The binding site on this target, a response regulator receiver domain from Mucilaginibacter, posed a problem of mixed chemistry. Its helices and loops set isoleucine, leucine and aromatic side chains among mostly acidic neighbours, so a binder had to cover nonpolar surface while accommodating charged groups that prefer water.

Target sequence: MKKILLVDDNLDIVQIVEEVLAYEGFEVKAEMSGYGLIAIAEEYLPDLVILDYRLGDGNGGELCQQMKTCTALKHIPVIIFSAYIQPGSDLSDFGCDEVILKPFDLEVLAETVKRLLYRNAVKL

Starting binder, an 83-residue miniprotein: MAEETREILRRAERVKRARGLEAKWRIYNAGGGNPPIYLAERLDELRKMPPTPENLEEIRLIEEAIPYFRELIRKWREYKRRQ

Co-folded model of the target and the binder:
């Protein structure tokens, strides 16, 4: 069972996304803040991480950068939820694998998660 | 009330009146498949605003609509899985 770590401080979004991803057969661990997230991810070892860009105590882009510099975590795909796209600065600046704009289509989210989880499908 | 909220709530009423899950889903998607996420973000915004009667009414309407859309999505996914 693939494991997803979800970080978003909006409880309604967490509940909606968690429900959709659980229906797709994924295990979901949800956090309401980015505090201590690197340690949580090192213990949980998710197969994919979803980070809201705007967290009350921080910045999802910075958390993504930290994950990508950590040997145990750097290969884990990261999706960032963002309210806006600024030309020329989003994906390459964060090191994330995908940015999804809010408000997003839940079917698009589910397909993006599957695509990132299974992008190396020849692995045995 | 925000104009997008008003449109989404009107769409919810059209979905409720439609007969059959495929018709409901088509109406749900007519403006894009993002209503529950938009409403969740709007609700968070409203909870940080002054509790005027207008804001409290919008909150009440959104809190009713979100569970309805979640149930619609759940039913649709179950329906498609059986196809």
């Amino acid at each position: 069972m693939k494991k997803i770590l979800l970080v978003d401080d909006n409880l309604d979004i967490v509940q909606i996304v968690e429900e959709v991803l659980a229906y797709e057969g994924f295990e979901v661990k949800a956090e309401m803040s980015g505090y201590g997230l690197i340690a949580i991810a090192e213990e949980y070892l998710p197969d994919l991480v979803i980070l809201d860009y705007r967290l009350g105590d921080g910045n999802g882009g910075e958390l993504c950068q930290q994950m990508k510099t950590c040997t145990a975590l750097k290969h884990i795909p990261v999706i960032i939820f963002s309210a806006y796209i600024q030309p020329g600065s989003d994906l390459s600046d964060f090191g994330c694998d995908e940015v999804i704009l809010k408000p997003f289509d839940l079917e698009v989210l589910a397909e993006t998660v599957k695509r990132l989880l299974y992008r190396n499908a020849v692995k045995l | 009330m925000a104009e997008e909220t008003r449109e989404i709530l009107r769409r919810a009423e059209r979905v409720k009146r439609a007969r059959g899950l495929e018709a409901k889903w088509r109406i749900y998607n007519a403006g894009g498949g993002n209503p529950p996420i938009y409403l969740a973000e709007r609700l968070d915004e409203l909870r940080k605003m002054p509790p005027t009667p207008e804001n409290l009414e919008e909150i009440r309407l959104i809190e009713e609509a979100i569970p309805y859309f979640r149930e619609l999505i759940r039913k649709w996914r179950e329906y498609k899985r059986r196809q």

All structures and binding changes came from computer prediction, not laboratory measurement. Each trial introduced mutations into the best binder so far, called the reference, and was compared with it.

## Trial 1: I27V

I27V shortened a residue in binder helix 2 that had no stable target contact. According to the model, it likely had little effect on binding, and the reference stayed. Valine made no stable contact either, so the missing methyl group probably mattered little.

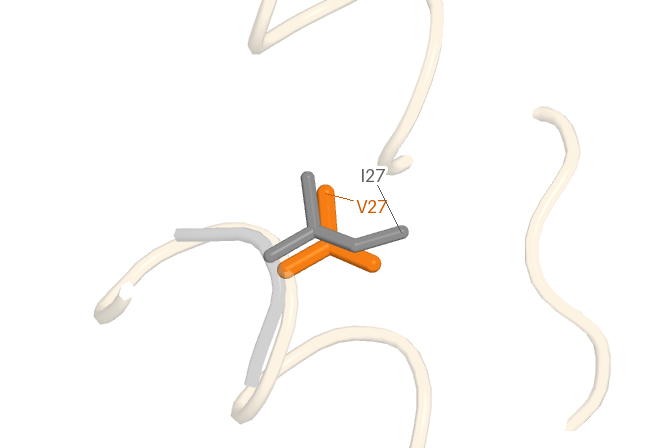
I27V, with no target residue near enough to draw; close-ups show old side chains in gray, new ones in orange and target residues in blue. Dashes in these pictures mark polar contacts in a single prediction; some don't hold up in repeat predictions, and the text doesn't count them.

## Trial 2: P36L

P36L replaced a proline in binder helix 3 that grazed target Ile16 and Leu106. Judged against the reference, the predicted hold was looser, and the mutation was dropped. Leucine packed against Ile16, but binder Asn34 lost target Pro103. Proline's compact, rigid ring may have suited the start of this helix better.

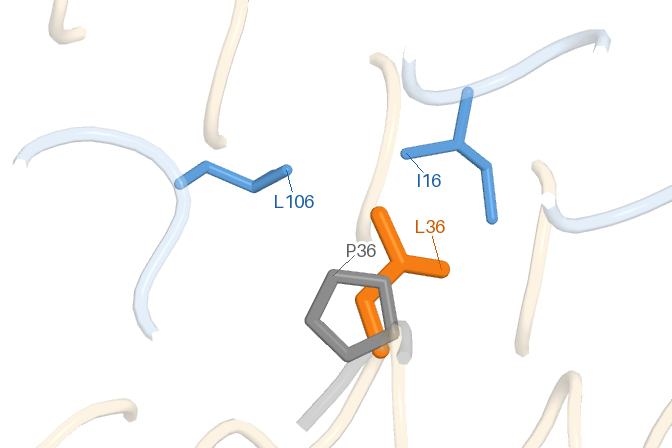
P36L beside target Ile16 and Leu106.

## Trial 3: R77V

R77V removed an arginine in binder helix 4 that lay against target Tyr23 and formed a salt bridge with Glu24. The variant was predicted to associate far less readily and was discarded. Valine still touched Tyr23, which suggested that the cost lay in leaving Glu24 without a polar partner.

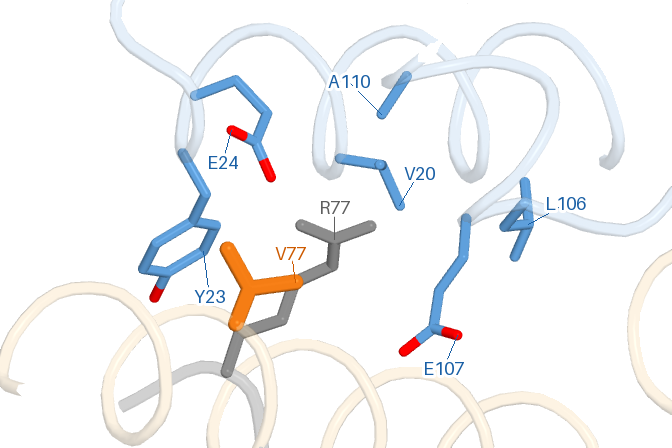
R77V near target Tyr23, Glu24 and Glu107.

## Trial 4: L43F

L43F enlarged a helix 3 residue that only brushed target Asp12. By the model's account, it likely diminished binding, so leucine stayed. The ring added no real contact, while binder Arg47 lost its salt bridge to Asp12 and binder Asp44 approached target Asp9. The added bulk may have shifted the helix into poorer charge pairing.

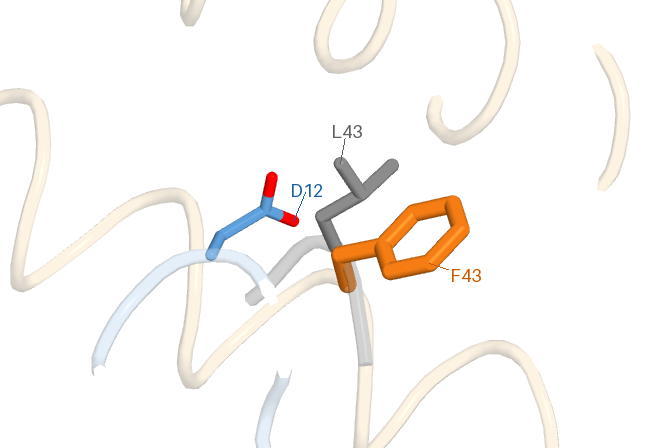
L43F beside target Asp12.

## Trial 5: W25F

W25F shrank a helix 2 ring that rested on target Glu107. The predicted grip was about as firm as before, and the reference was retained. Phenylalanine made no lasting target contact, implying that tryptophan's contribution had been small.

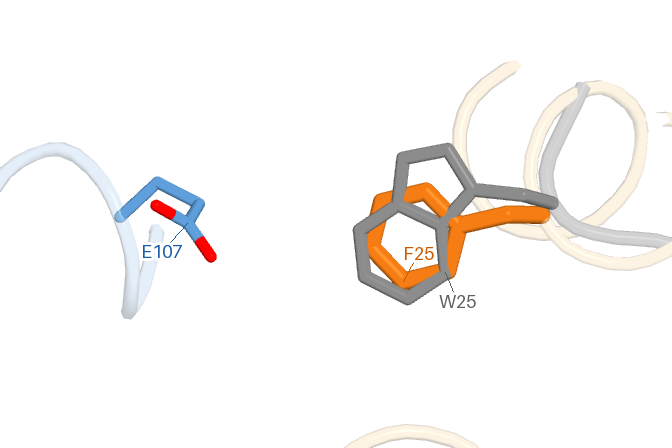
W25F beside target Glu107.

## Trial 6: G33H, P36Q, D44N

These mutations changed three light contacts: the binder's loop residue Gly33 with target Phe104, Asp105 and Leu106, Pro36 with Ile16 and Leu106, and Asp44 with Asn10. Predicted association fell sharply, and the set was rejected. The model could not place the binder reliably, so no single mutation could be blamed.

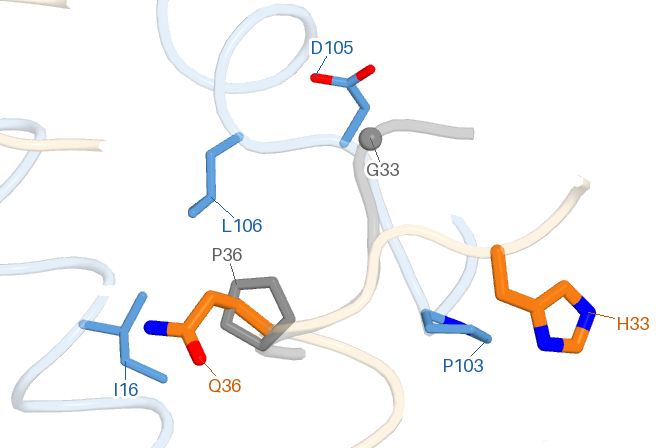
G33H and P36Q, overlaid on the earlier pose, near target Ile16, Pro103, Asp105 and Leu106.

## Trial 7: G33V, I37S, A40Y

G33V altered the same loop. I37S replaced a helix 3 side chain nestled among target Ile13, Pro103, Phe104 and Leu106, and A40Y enlarged one that touched Asp12 and Ile13 while its backbone hydrogen-bonded to Asn10. The model indicated much weaker binding, and none was kept. The pose became uncertain; lost nonpolar packing and crowding were both plausible causes.

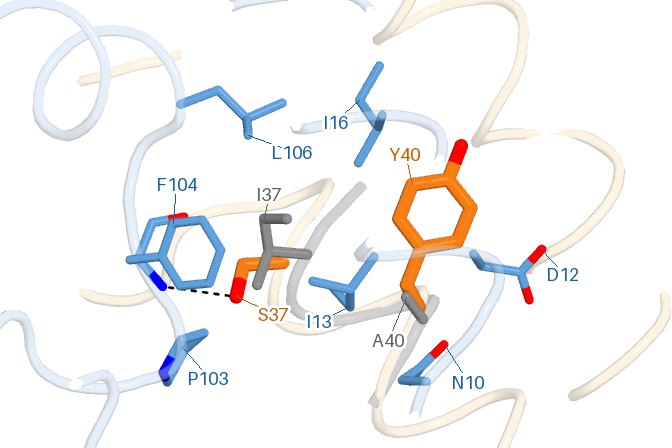
I37S and A40Y near target Asn10, Asp12, Ile13, Pro103, Phe104 and Leu106.

## Trial 8: A40V, E41D, R47D

A40V changed that alanine again, E41D shortened a glutamate that touched target Ile13 and paired with Lys102, and R47D reversed the charge facing target Asp12. The computed hold was far looser, and the reference stood. No dependable pose emerged. Repulsion from Asp12 was one possible cause, although it was not isolated.

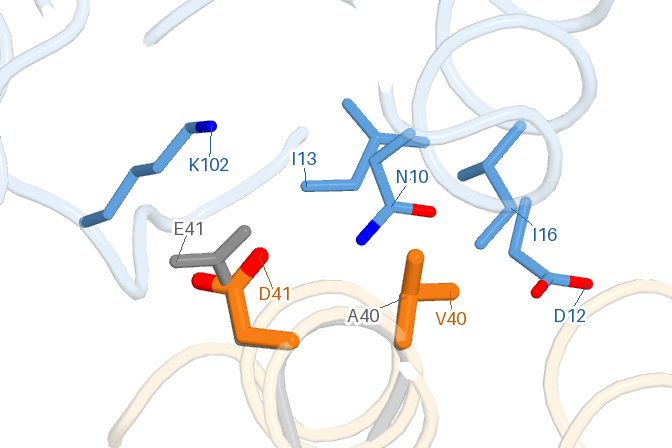
A40V and E41D, overlaid on the earlier pose, near target Asn10, Asp12, Ile13 and Lys102.

## Trial 9: P36W, I37M, R70Q

P36W and I37M altered neighbours facing the target's nonpolar patch, while R70Q removed a helix 4 arginine that covered target Ile16 and paired with Glu19. The variant was expected to associate much less readily and was set aside. Without a credible pose, the effects of shape and charge could not be separated.

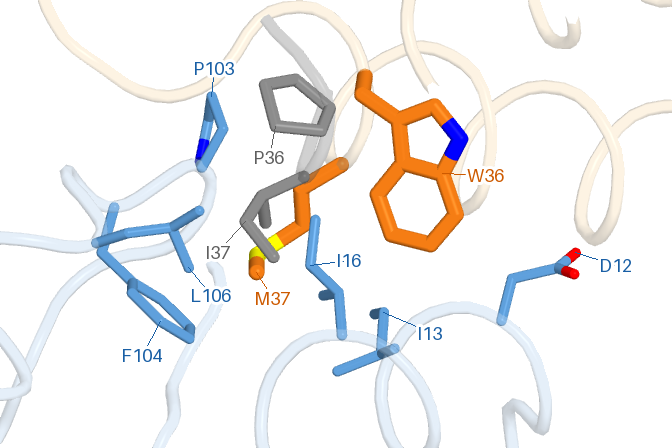
I37M and P36W near target Ile13, Ile16, Pro103, Phe104 and Leu106.

## Trial 10: R47Q

R47Q neutralized the helix 3 partner of target Asp12. In the model it greatly diminished binding, so arginine stayed. Glutamine kept no regular target contact. New interactions, including binder Arg77 with target Glu107, apparently could not replace the lost salt bridge.

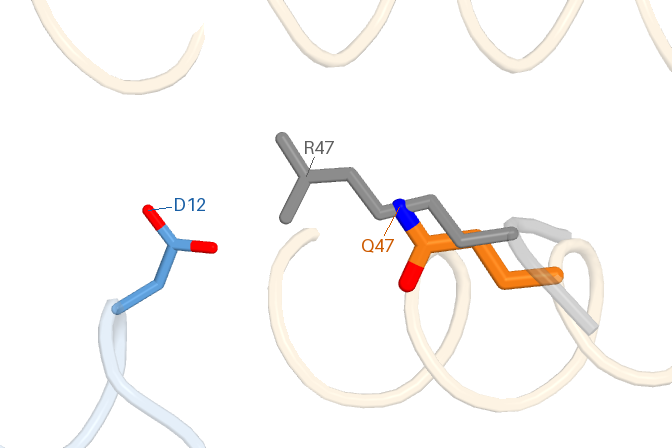
R47Q beside target Asp12.

## Trial 11: E41W

E41W put a large ring where glutamate had met target Ile13 and Lys102. Relative to the reference, the predicted hold was far looser, and the mutation was abandoned. The binder had no trustworthy placement, perhaps because the rigid indole did not fit there.

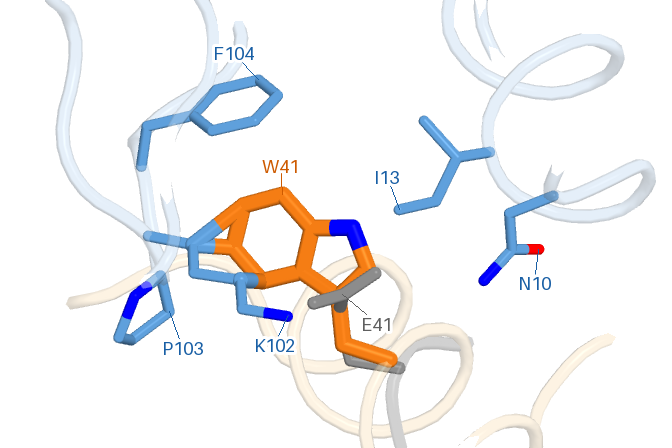
E41W near target Ile13, Lys102 and Pro103.

## Trial 12: N29M

N29M replaced a helix 2 asparagine that lacked any persistent target contact. The variant was predicted to associate more readily and became the reference. Methionine reached target Glu107, binder Pro36 settled against Ile16, and the binder's Gly33 backbone gained hydrogen bonds to target Asp105 and the Leu106 backbone. The longer side chain probably helped seat the nearby loop.

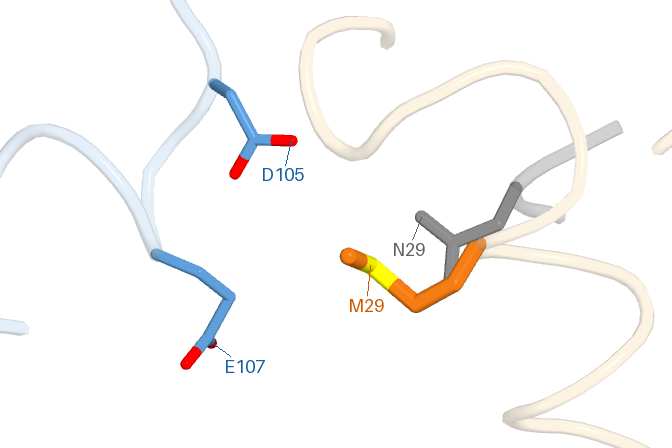
N29M near target Asp105 and Glu107.

## Trial 13: P36L

P36L was now tested with Met29 present and the proline packed against target Ile16 and Leu106. The model pointed to much weaker binding, and proline stayed. Leucine kept only Ile16, and both backbone hydrogen bonds of binder Gly33 disappeared. A better-seated loop may have had more to lose.

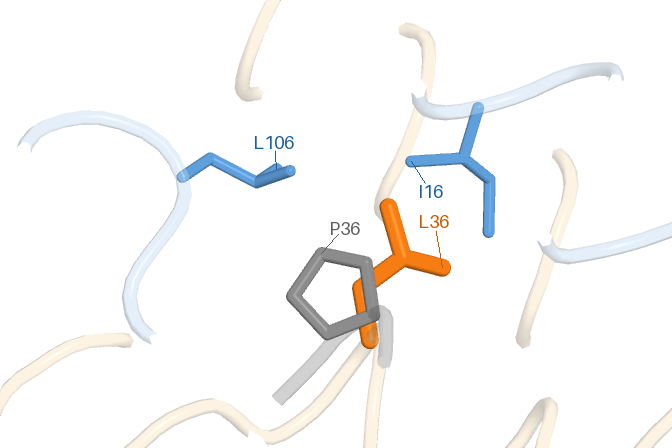
P36L beside target Ile16 and Leu106.

## Trial 14: E41M

E41M removed the glutamate that touched target Ile13 and formed a salt bridge with Lys102. Against the reference, the predicted hold was firmer, and the mutation was carried forward. Methionine lay along Lys102 and Pro103. The salt bridge was therefore dispensable: a flexible nonpolar chain, unlike tryptophan, could presumably conform to these carbons, and it brought no negative charge to an acidic surface.

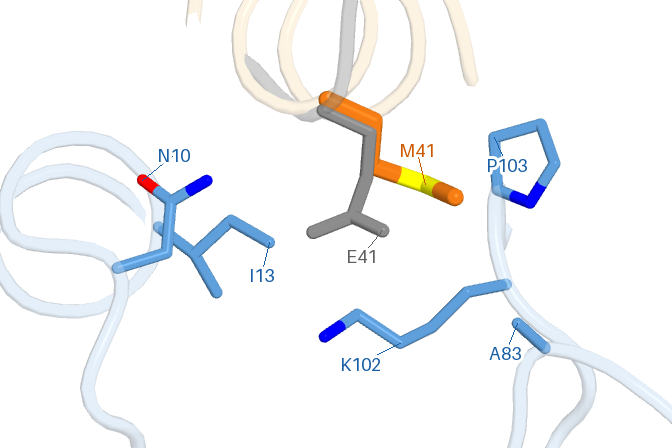
E41M near target Ile13, Lys102 and Pro103.

## Trial 15: G32K, R77Q, R81N

G32K changed a loop glycine skimming target Asp105. R77Q removed an arginine that by then bridged to both Glu24 and Glu107 and lay on Tyr23, which the residue changed by R81N scarcely touched. Predicted association declined, and the set was dropped. Gln77 retained Tyr23 and hydrogen-bonded to Glu24 and the Val20 backbone, but Lys32 found no partner and binder Gly33 lost its backbone bonds. Either those losses or the lost salt bridges could have been responsible.

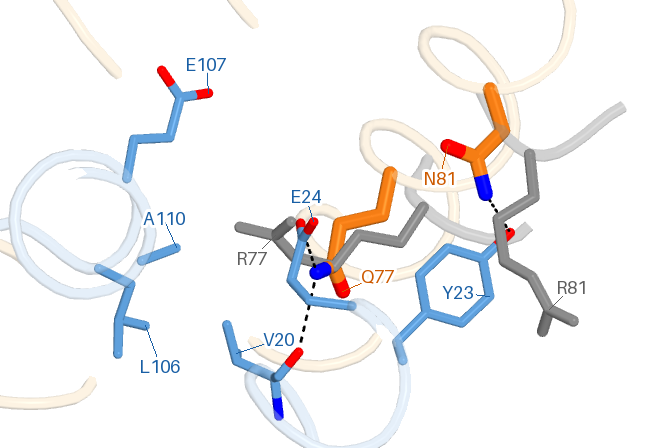
R77Q and R81N near target Val20, Tyr23, Glu24 and Glu107.

## Trial 16: Y28F, P36R, I37S

Y28F altered a helix 2 residue without stable target contact, while P36R and I37S replaced the pair covering target Ile13, Ile16, Pro103, Phe104 and Leu106. The model suggested a large loss of binding, and the reference remained. No pose was convincing. Polar groups facing a greasy patch offered a likely, though untested, explanation.

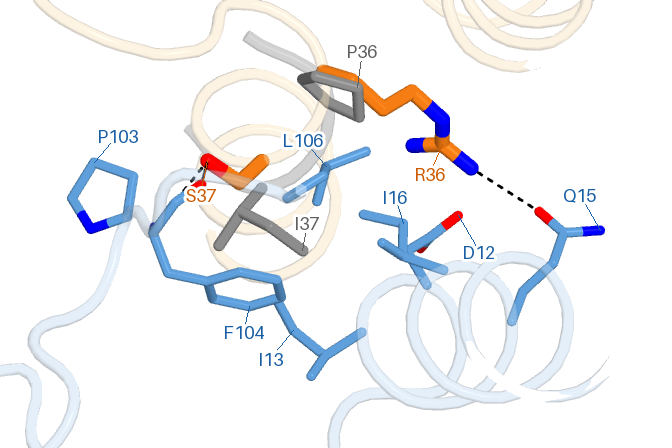
I37S and P36R near target Ile13, Ile16, Pro103, Phe104 and Leu106.

## Trial 17: G33Y

G33Y added a ring to the loop residue whose backbone bonded to target Asp105 and Leu106. The computed grip was far looser, so glycine stayed. Tyrosine made no sustained contact, and binder Pro36 lost Ile16 and Leu106. The ring was probably too large for the loop's close approach.

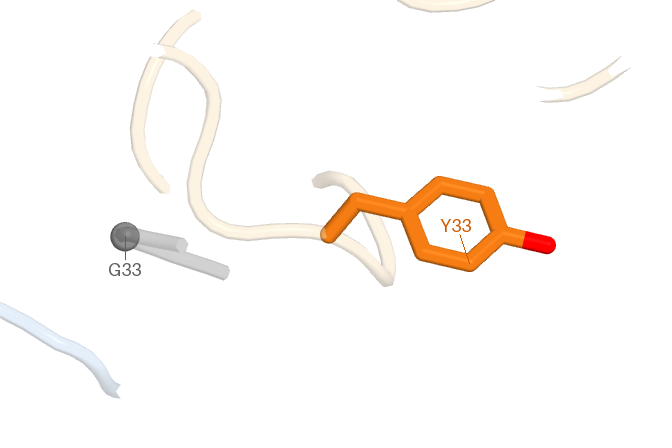
G33Y, with the old binder overlaid on the new pose and no target residue near enough to draw.

## Trial 18: G33N, N34R, R77Y

G33N changed that glycine again, N34R replaced a helix 3 residue resting on target Pro103 and Phe104, and R77Y replaced the arginine contacting Tyr23, Glu24 and Glu107. The variant was predicted to associate more readily and became the reference.

Asn33 preserved both backbone bonds and added packing against Leu106. Arg34 kept the old contacts and hydrogen-bonded to the Pro103 backbone. Tyr77 lay against Tyr23 and Glu24 and hydrogen-bonded to the latter, which valine could not do. Any of the three might have contributed to the gain.

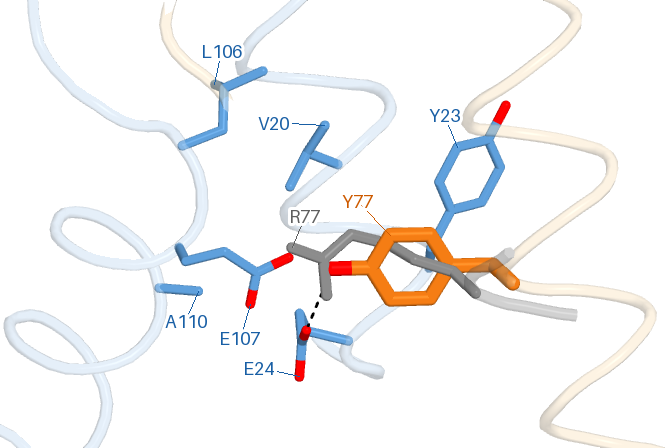
R77Y near target Tyr23, Glu24 and Glu107.

## Trial 19: A40I

A40I enlarged the alanine that touched target Asp12 and bonded through its backbone to Asn10. According to the model, it likely diminished binding, and alanine stayed. Isoleucine reached target Ile13, but the backbone bond vanished and binder Ile37 lost Ile16. The branched side chain may have held the helix too far out.

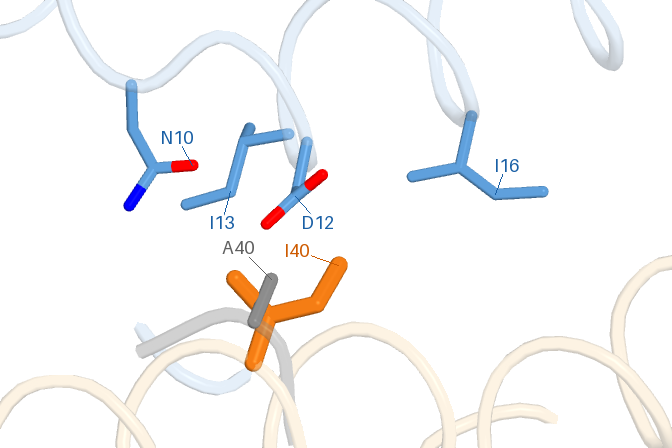
A40I near target Asn10, Asp12, Ile13 and Ile16.

## What the target asks of a binder

The best design was that of trial 18, carrying N29M, G33N, N34R, E41M and R77Y. It had a confidently modelled interface and was predicted to bind far better than the starting binder.

Final sequence: MAEETREILRRAERVKRARGLEAKWRIYMAGGNRPPIYLAMRLDELRKMPPTPENLEEIRLIEEAIPYFRELIRKWYEYKRRQ

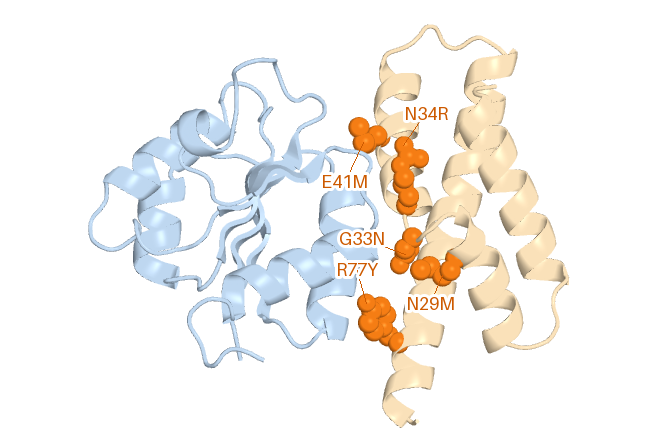
The final complex, with the target pale blue, the binder pale orange and side chains differing from the start as orange spheres.

The predictions favored a compact nonpolar centre, with binder Pro36 and Ile37 covering the patch formed by target Ile13, Ile16, Pro103, Phe104 and Leu106. Beside it, they favored a modest side chain at binder position 33 and a small one at 40, letting the backbone hydrogen-bond to the target. Flexible methionines suited positions 29 and 41, against target Glu107 and Lys102.

At the rim, the preferred design used binder Arg34 to bond to the Pro103 backbone, Arg70 to pair with target Glu19, and Tyr77 to cover Tyr23 while bonding to Glu24, although none was tested alone. Binder Arg47 also appeared worth keeping, though its salt bridge to target Asp12 was not among the final contacts.

The predictions argued against large rings at binder positions 33, 41 and 43, leucine at 36, isoleucine at 40, a neutral glutamine at 47, and a short nonpolar side chain at 77.